Interviewer: The target is the yeast cell wall synthesis Kre9/Knh1-like N-terminal domain-containing protein from Streptomyces.

Target sequence: MQLGADSLLVQAPAEGEVWEAGKDHLVRWLLTGPVDPVDIHLVQREGASTVTRAVLAGGLPPHETSVRVSIPADTPAGEYLLLVTSQGLLDAYSRPFSITAA

Starting minibinder: SEEAERRLKRFLQDLRNKAQMYGITDPRELRDLGFAFIDDEEFIELVRELGATVEDVIDFLRSFLEFDGVGEEERERILDELRRHARRRLQ

The predicted pose of the binder on its target:
Amino acid sequence: MQLGADSLLVQAPAEGEVWEAGKDHLVRWLLTGPVDPVDIHLVQREGASTVTRAVLAGGLPPHETSVRVSIPADTPAGEYLLLVTSQGLLDAYSRPFSITAA
Amino acid sequence: SEEAERRLKRFLQDLRNKAQMYGITDPRELRDLGFAFIDDEEFIELVRELGATVEDVIDFLRSFLEFDGVGEEERERILDELRRHARRRLQ
Repeated sequence: MQLGADSLLVQAPAEGEVWEAGKDHLVRWLLTGPVDPVDIHLVQREGASTVTRAVLAGGLPPHETSVRVSIPADTPAGEYLLLVTSQGLLDAYSRPFSITAA
Repeated sequence: SEEAERRLKRFLQDLRNKAQMYGITDPRELRDLGFAFIDDEEFIELVRELGATVEDVIDFLRSFLEFDGVGEEERERILDELRRHARRRLQ
């Protein structure tokens, strides 16, 4: 049996990468196995959970392993994660990165 | 079964998510996470239920370490440690 054949990994943004609010930035992921379309959320950790701050993309074909997303200009400066999700079956988080004010 | 496989895949994705969310990239921390993974009773129950072998577990952990950029020599040394531990747990 092959463990981990269906997996999802967010490669960009990389740990510590700095994005600017109000600008476009590249999201990249790896995906193995067949999957449904993916959505991309901008989230922040709050304790043991995360809170969605914006939906950056929805319904993306998963075999397109990258997309440029627009960060809302009013996004507060701070530390963020991306969540890439496929119908709740695969949830993958990026490493922590920073957004600076517009 | 399909259900047990689905549960195991979710468990493995959760392991990767933990490493990602906390920015764990140091090979020794990744090794320690691997030990904790092998010691997890839910993981062991799923592995036994599915009839997975020690080498199946090690193949997953290899791909996990490759994904996080651990070099081949260090990866294989870590995997040898984890293999010995998994053999004890799955005996």

Designer: All structures and effects on binding here are a computer model's predictions, presumably reasonable but not measured.

Interviewer: What does R16Y+M21Y do in the binder's first helix?

Designer: R16 starts against target L9, and M21 against target R45, L81 and Y93. With both substitutions the modelled interface improves, giving a new running best. The tyrosines keep those contacts, while Y16 adds a hydrogen bond to the target's V10 backbone and Y21 to its T50. Rings tipped with hydroxyls may suit this partly greasy, partly polar surface, but neither substitution can take sole credit.

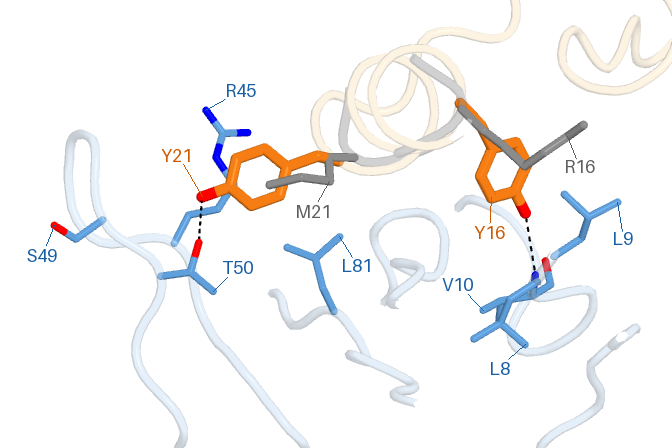
R16Y+M21Y near target L9, V10, R45, T50 and L81, with old side chains gray, new ones orange and target residues blue. Here and below, any dashes link polar atoms that lie close in one sampled model; a bond that most other predictions lack is treated as absent in the text.

Interviewer: What about N17W, in the same helix?

Designer: N17 hydrogen-bonds to the target backbone at D91 and Y93 and to the D91 side chain, resting against A92 and Y93. The modelled interface deteriorates sharply, and no reliable binding arrangement emerges. Tryptophan probably cannot reproduce the small amide's pairing with that strand.

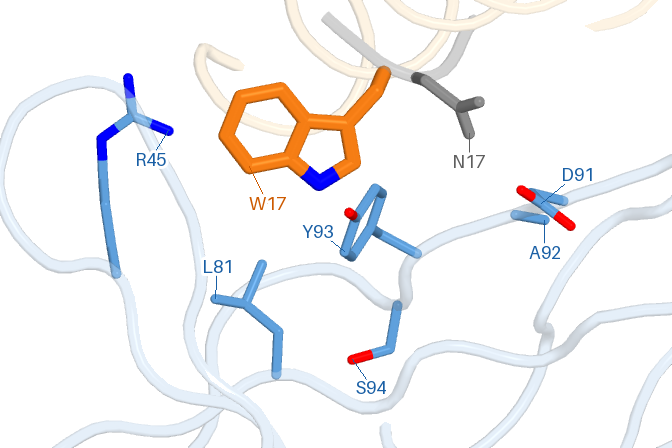
N17W beside target D91, A92 and Y93.

Interviewer: How does Q13E+Y22N fare?

Designer: In the first helix, Q13 hydrogen-bonds to the target's L8 backbone and Y22 leans on target R45. Together the substitutions bring a large deterioration, leaving the binder's placement uncertain. Glutamate lacks glutamine's hydrogen-bond donor, and asparagine offers arginine no ring to lie against. Either loss could be responsible.

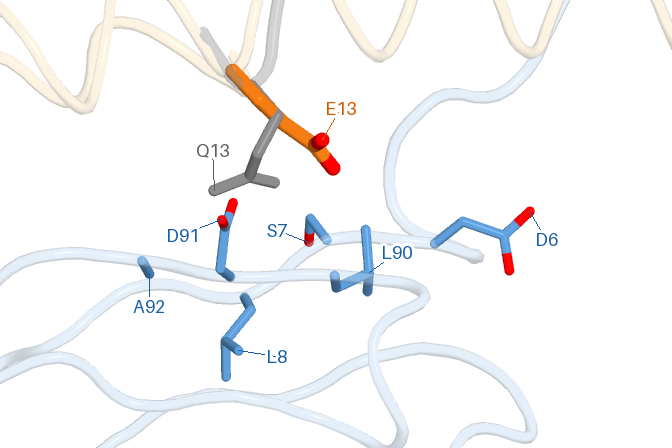
Q13E laid onto the earlier design's pose, near target S7, L8 and D91.

Interviewer: And N17I?

Designer: This replaces the amide bonded to target D91 and Y93. The modelled interface becomes far worse, with no dependable pose. Isoleucine is close to asparagine in size, which suggests that the missing hydrogen bonds matter beyond any question of bulk.

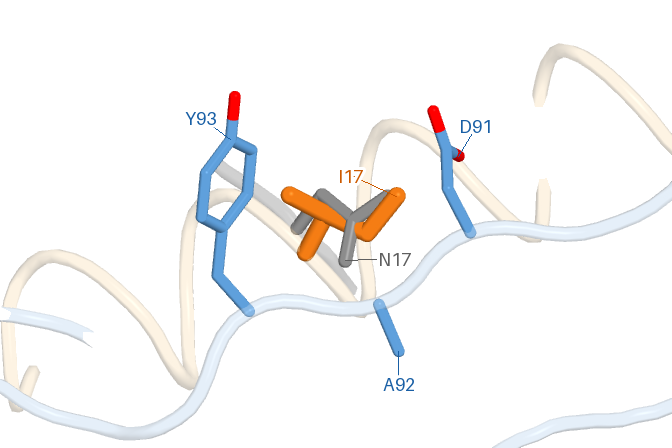
N17I laid onto the earlier design's pose, beside target D91, A92 and Y93.

Interviewer: What happens with N17K?

Designer: The asparagine's partners include the acidic side chain of target D91 as well as its backbone. Again the modelled interface deteriorates severely, and the binder cannot be placed with confidence. Lysine could complement the charge, but it is longer and cannot accept a hydrogen bond, so it probably fails to pair with the strand.

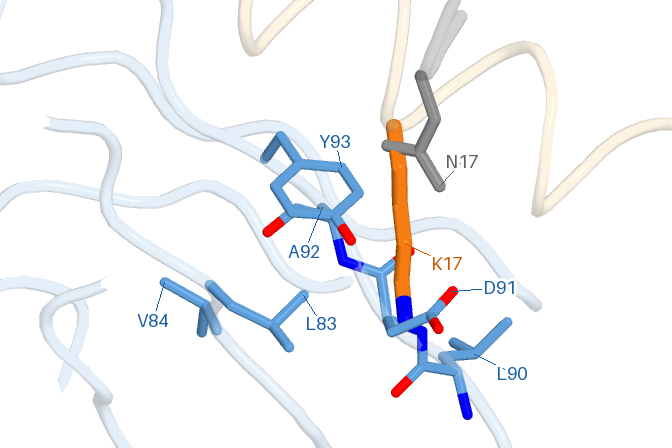
N17K laid onto the earlier design's pose, near target L90, D91 and Y93.

Interviewer: What does R10Y change?

Designer: R10, in the first helix, forms a salt bridge with target D91. The modelled interface holds about level, so the running best keeps arginine. Y10 only grazes target L89, binder N17 loses its bond to the D91 side chain, and binder Q13 gains contact with target L90. The salt bridge seems dispensable.

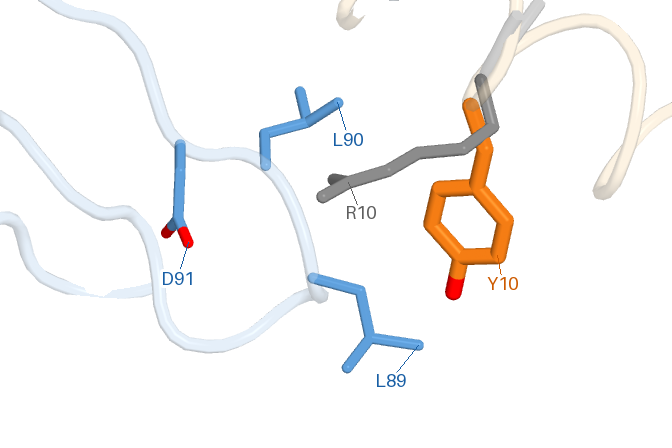
R10Y near target L89, L90 and D91.

Interviewer: And I24Q, in the loop after that helix?

Designer: I24 makes only glancing contact with target R95. The modelled interface deteriorates greatly, with no trustworthy pose. So light a contact does not explain the result, though isoleucine might help shape the loop.

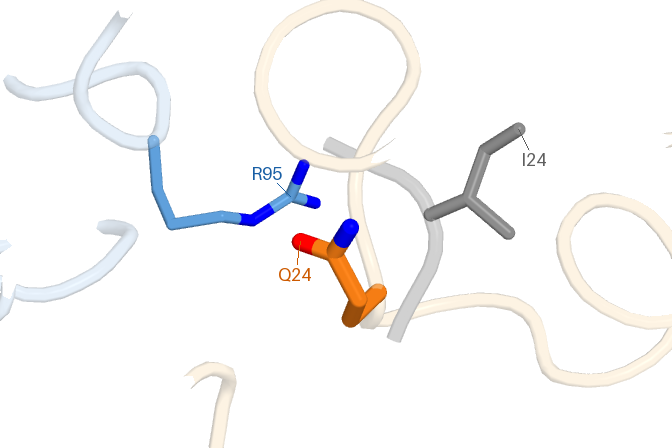
I24Q beside target R95.

Interviewer: How about Q20E?

Designer: From the first helix, Q20 lies against target Y93 and R95, hydrogen-bonding to the Y93 backbone and to R95. A steep deterioration follows, and the binding arrangement becomes uncertain. Glutamate could attract the arginine, but that apparently cannot make up for losing an amide able to donate a hydrogen bond to backbone.

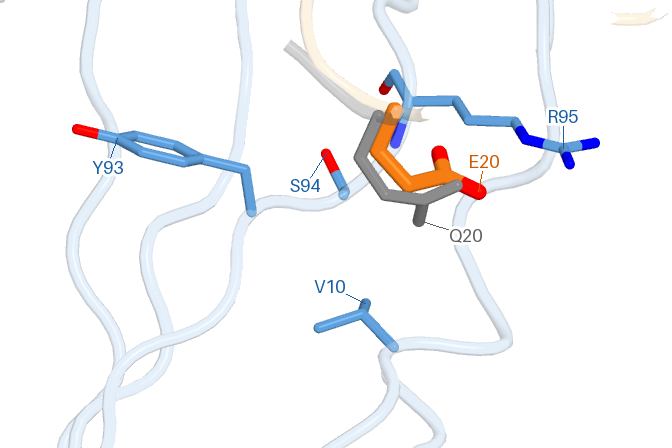
Q20E laid onto the earlier design's pose, near target V10, Y93 and R95.

Interviewer: What comes of A52V?

Designer: A52 sits in a binder loop, just brushing target M1. The modelled interface improves, and V52 joins Y16 and Y21 in the running best. Valine has no consistent target contact, although the backbone of binder I24 gains a hydrogen bond to target R95. The local contacts offer no explanation; perhaps the larger side chain steadies the binder's fold.

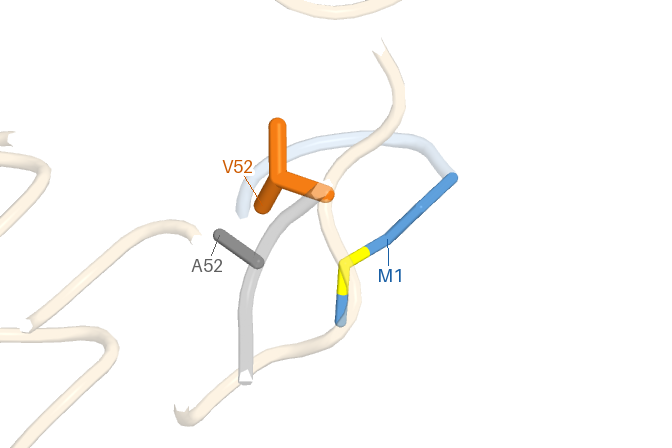
A52V near target M1.

Interviewer: What does Q13N do on that background?

Designer: Here Q13 bridges the target backbone at L8 and D91 through hydrogen bonds. The modelled interface deteriorates heavily, leaving no convincing placement. Asparagine keeps the amide but is one carbon shorter, so reach probably matters.

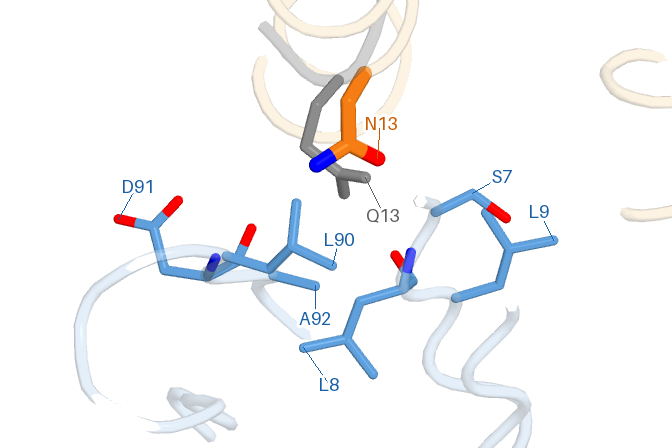
Q13N laid onto the earlier design's pose, near target L8 and D91.

Interviewer: And Q13R?

Designer: The same glutamine links to target L8 and D91 are involved. This design also brings a large deterioration and lacks a reliable pose. Arginine has length and donors, but its bulky, charged tip cannot accept hydrogen bonds. The site appears to favor a neutral amide at glutamine's reach.

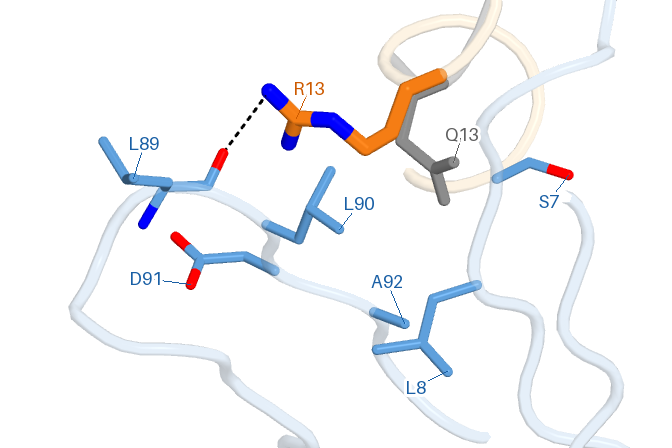
Q13R near target L8, L90 and D91.

Interviewer: What about E5D, early in the first helix?

Designer: E5 lightly touches target M1 and L3. The modelled interface is essentially unchanged, and the running best keeps E5. D5 skims only M1, while binder L50 loses its contact with that residue. This peripheral side chain probably contributes little at either length.

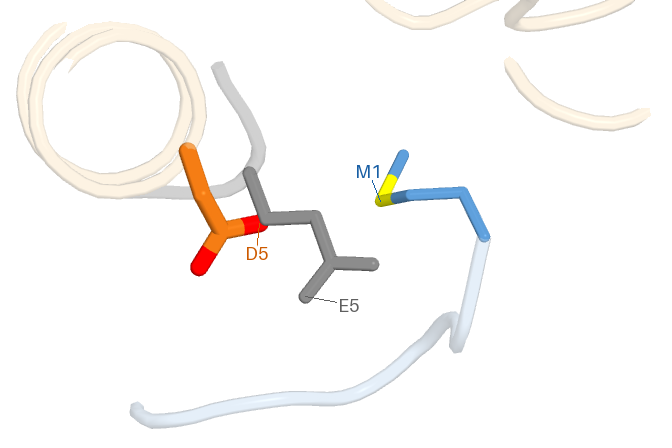
E5D near target M1.

Interviewer: How does Y16I turn out?

Designer: Y16 rests on target L9 and hydrogen-bonds to the V10 backbone. With isoleucine the modelled interface improves, making this the running best. I16 only brushes target S7, L8 and L9, but its surroundings shift. Binder Q20 trades packing against target Y93 and S94 for L9, binder Q13 trades its bond to target D91 for contact with L90, and binder V52 meets target M1. A smaller side chain may let the helix settle differently, and the tyrosine's hydrogen bond appears unnecessary.

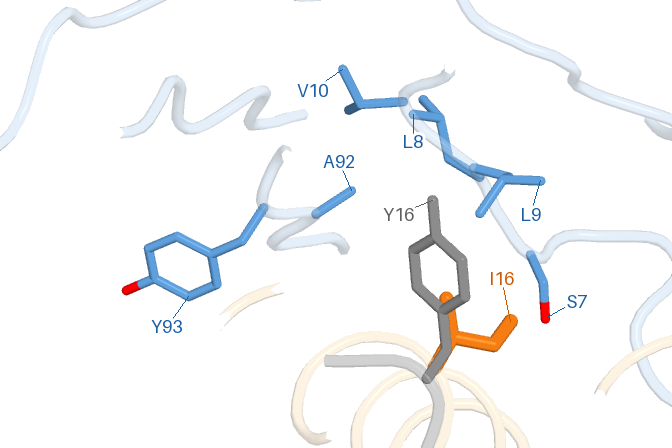
Y16I near target S7, L8, L9 and V10.

Interviewer: What happens with A19M+F60H?

Designer: A19, in the first helix, grazes target R95, while F60, in the fourth, lies against target L3 and G4. The modelled interface deteriorates sharply. M19 still only grazes R95, and H60 contacts L3 and hydrogen-bonds to the L3 and G4 backbone. Binder E5, R6 and L8 gain contacts, but binder Q20 loses its bond to the target's Y93 backbone, and binder D56 leaves target M1. Histidine may suit the greasy patch less well, or methionine may disturb neighboring Q20; their effects cannot be separated.

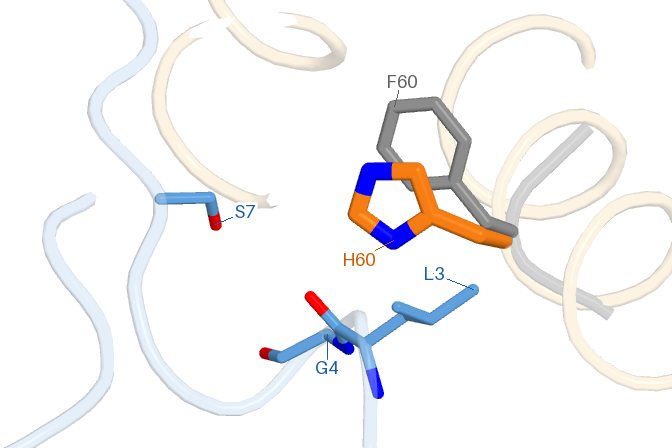
F60H beside target L3, G4 and S7.

Interviewer: And D59E, in the fourth helix?

Designer: D59 has no lasting contact with the target. The modelled interface stays much the same, so D59 remains. Glutamate finds no partner either, and lengthening an acid away from the target presumably matters little.

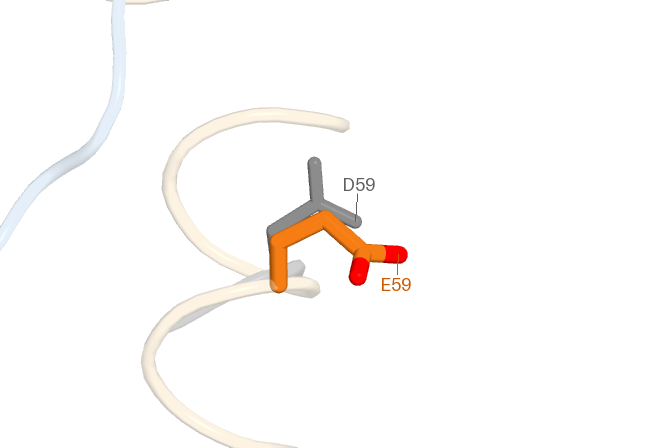
D59E, with no target residue close enough to be drawn.

Interviewer: What does N17L give?

Designer: N17 still hydrogen-bonds to the target backbone at D91 and Y93 and sits against Y93. The modelled interface deteriorates drastically, with no credible pose. Leucine resembles asparagine in shape but is nonpolar. Like tryptophan, isoleucine and lysine, it points to a need for the amide itself.

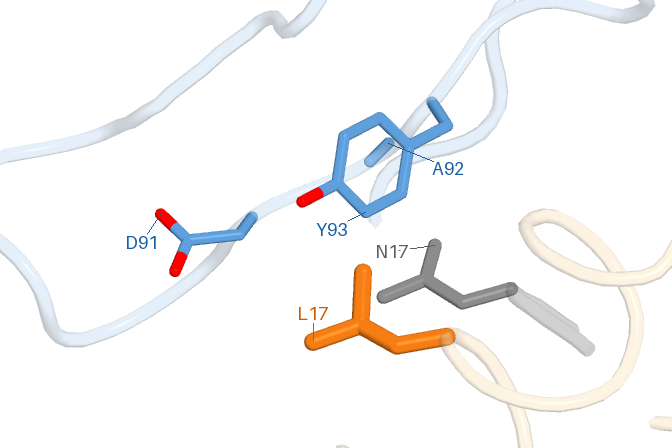
N17L beside target D91, A92 and Y93.

Interviewer: Which design is best overall?

Designer: It carries R16I+M21Y+A52V, and its modelled interface is confidently predicted and greatly improved over the start.

Final sequence: SEEAERRLKRFLQDLINKAQYYGITDPRELRDLGFAFIDDEEFIELVRELGVTVEDVIDFLRSFLEFDGVGEEERERILDELRRHARRRLQ

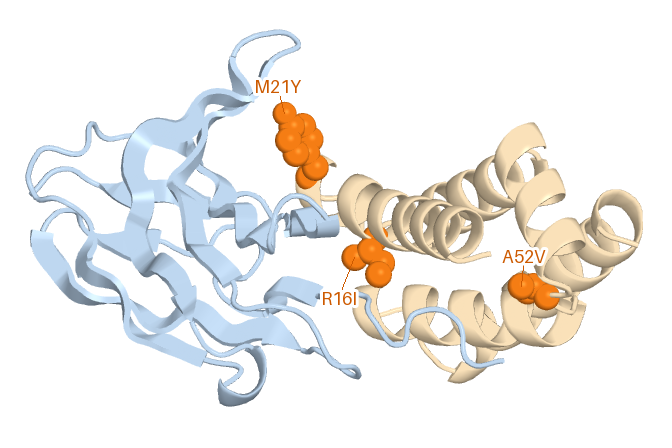
The final complex, with the target pale blue, the binder pale orange and the side chains from R16I+M21Y+A52V as orange spheres.

Interviewer: What does this target want from a binder?

Designer: The predictions favor a helix presenting neutral amides to the target's backbone: binder Q13 to target L8, N17 to D91 and Y93, and Q20 to V10 and Y93. Beside them, they prefer isoleucine to tyrosine at binder position 16. Binder Y21 covers target R45, L81 and Y93 and bonds to T50, though its benefit is never isolated.

Toward the target's N-terminus, hydrophobic binder residues L12, V52 and F60 gather around target L3, with valine favored over alanine at 52. Salt bridges join binder K9 to target D6 and binder D68 to target R95, but their importance is untested.

Binder positions 5, 10 and 59 tolerate the substitutions tried, without gain. The predictions argue against glutamine at 24, against A19M+F60H, and above all against replacing the amides at 13, 17 and 20, even where a charge looks complementary or a side chain looks similar.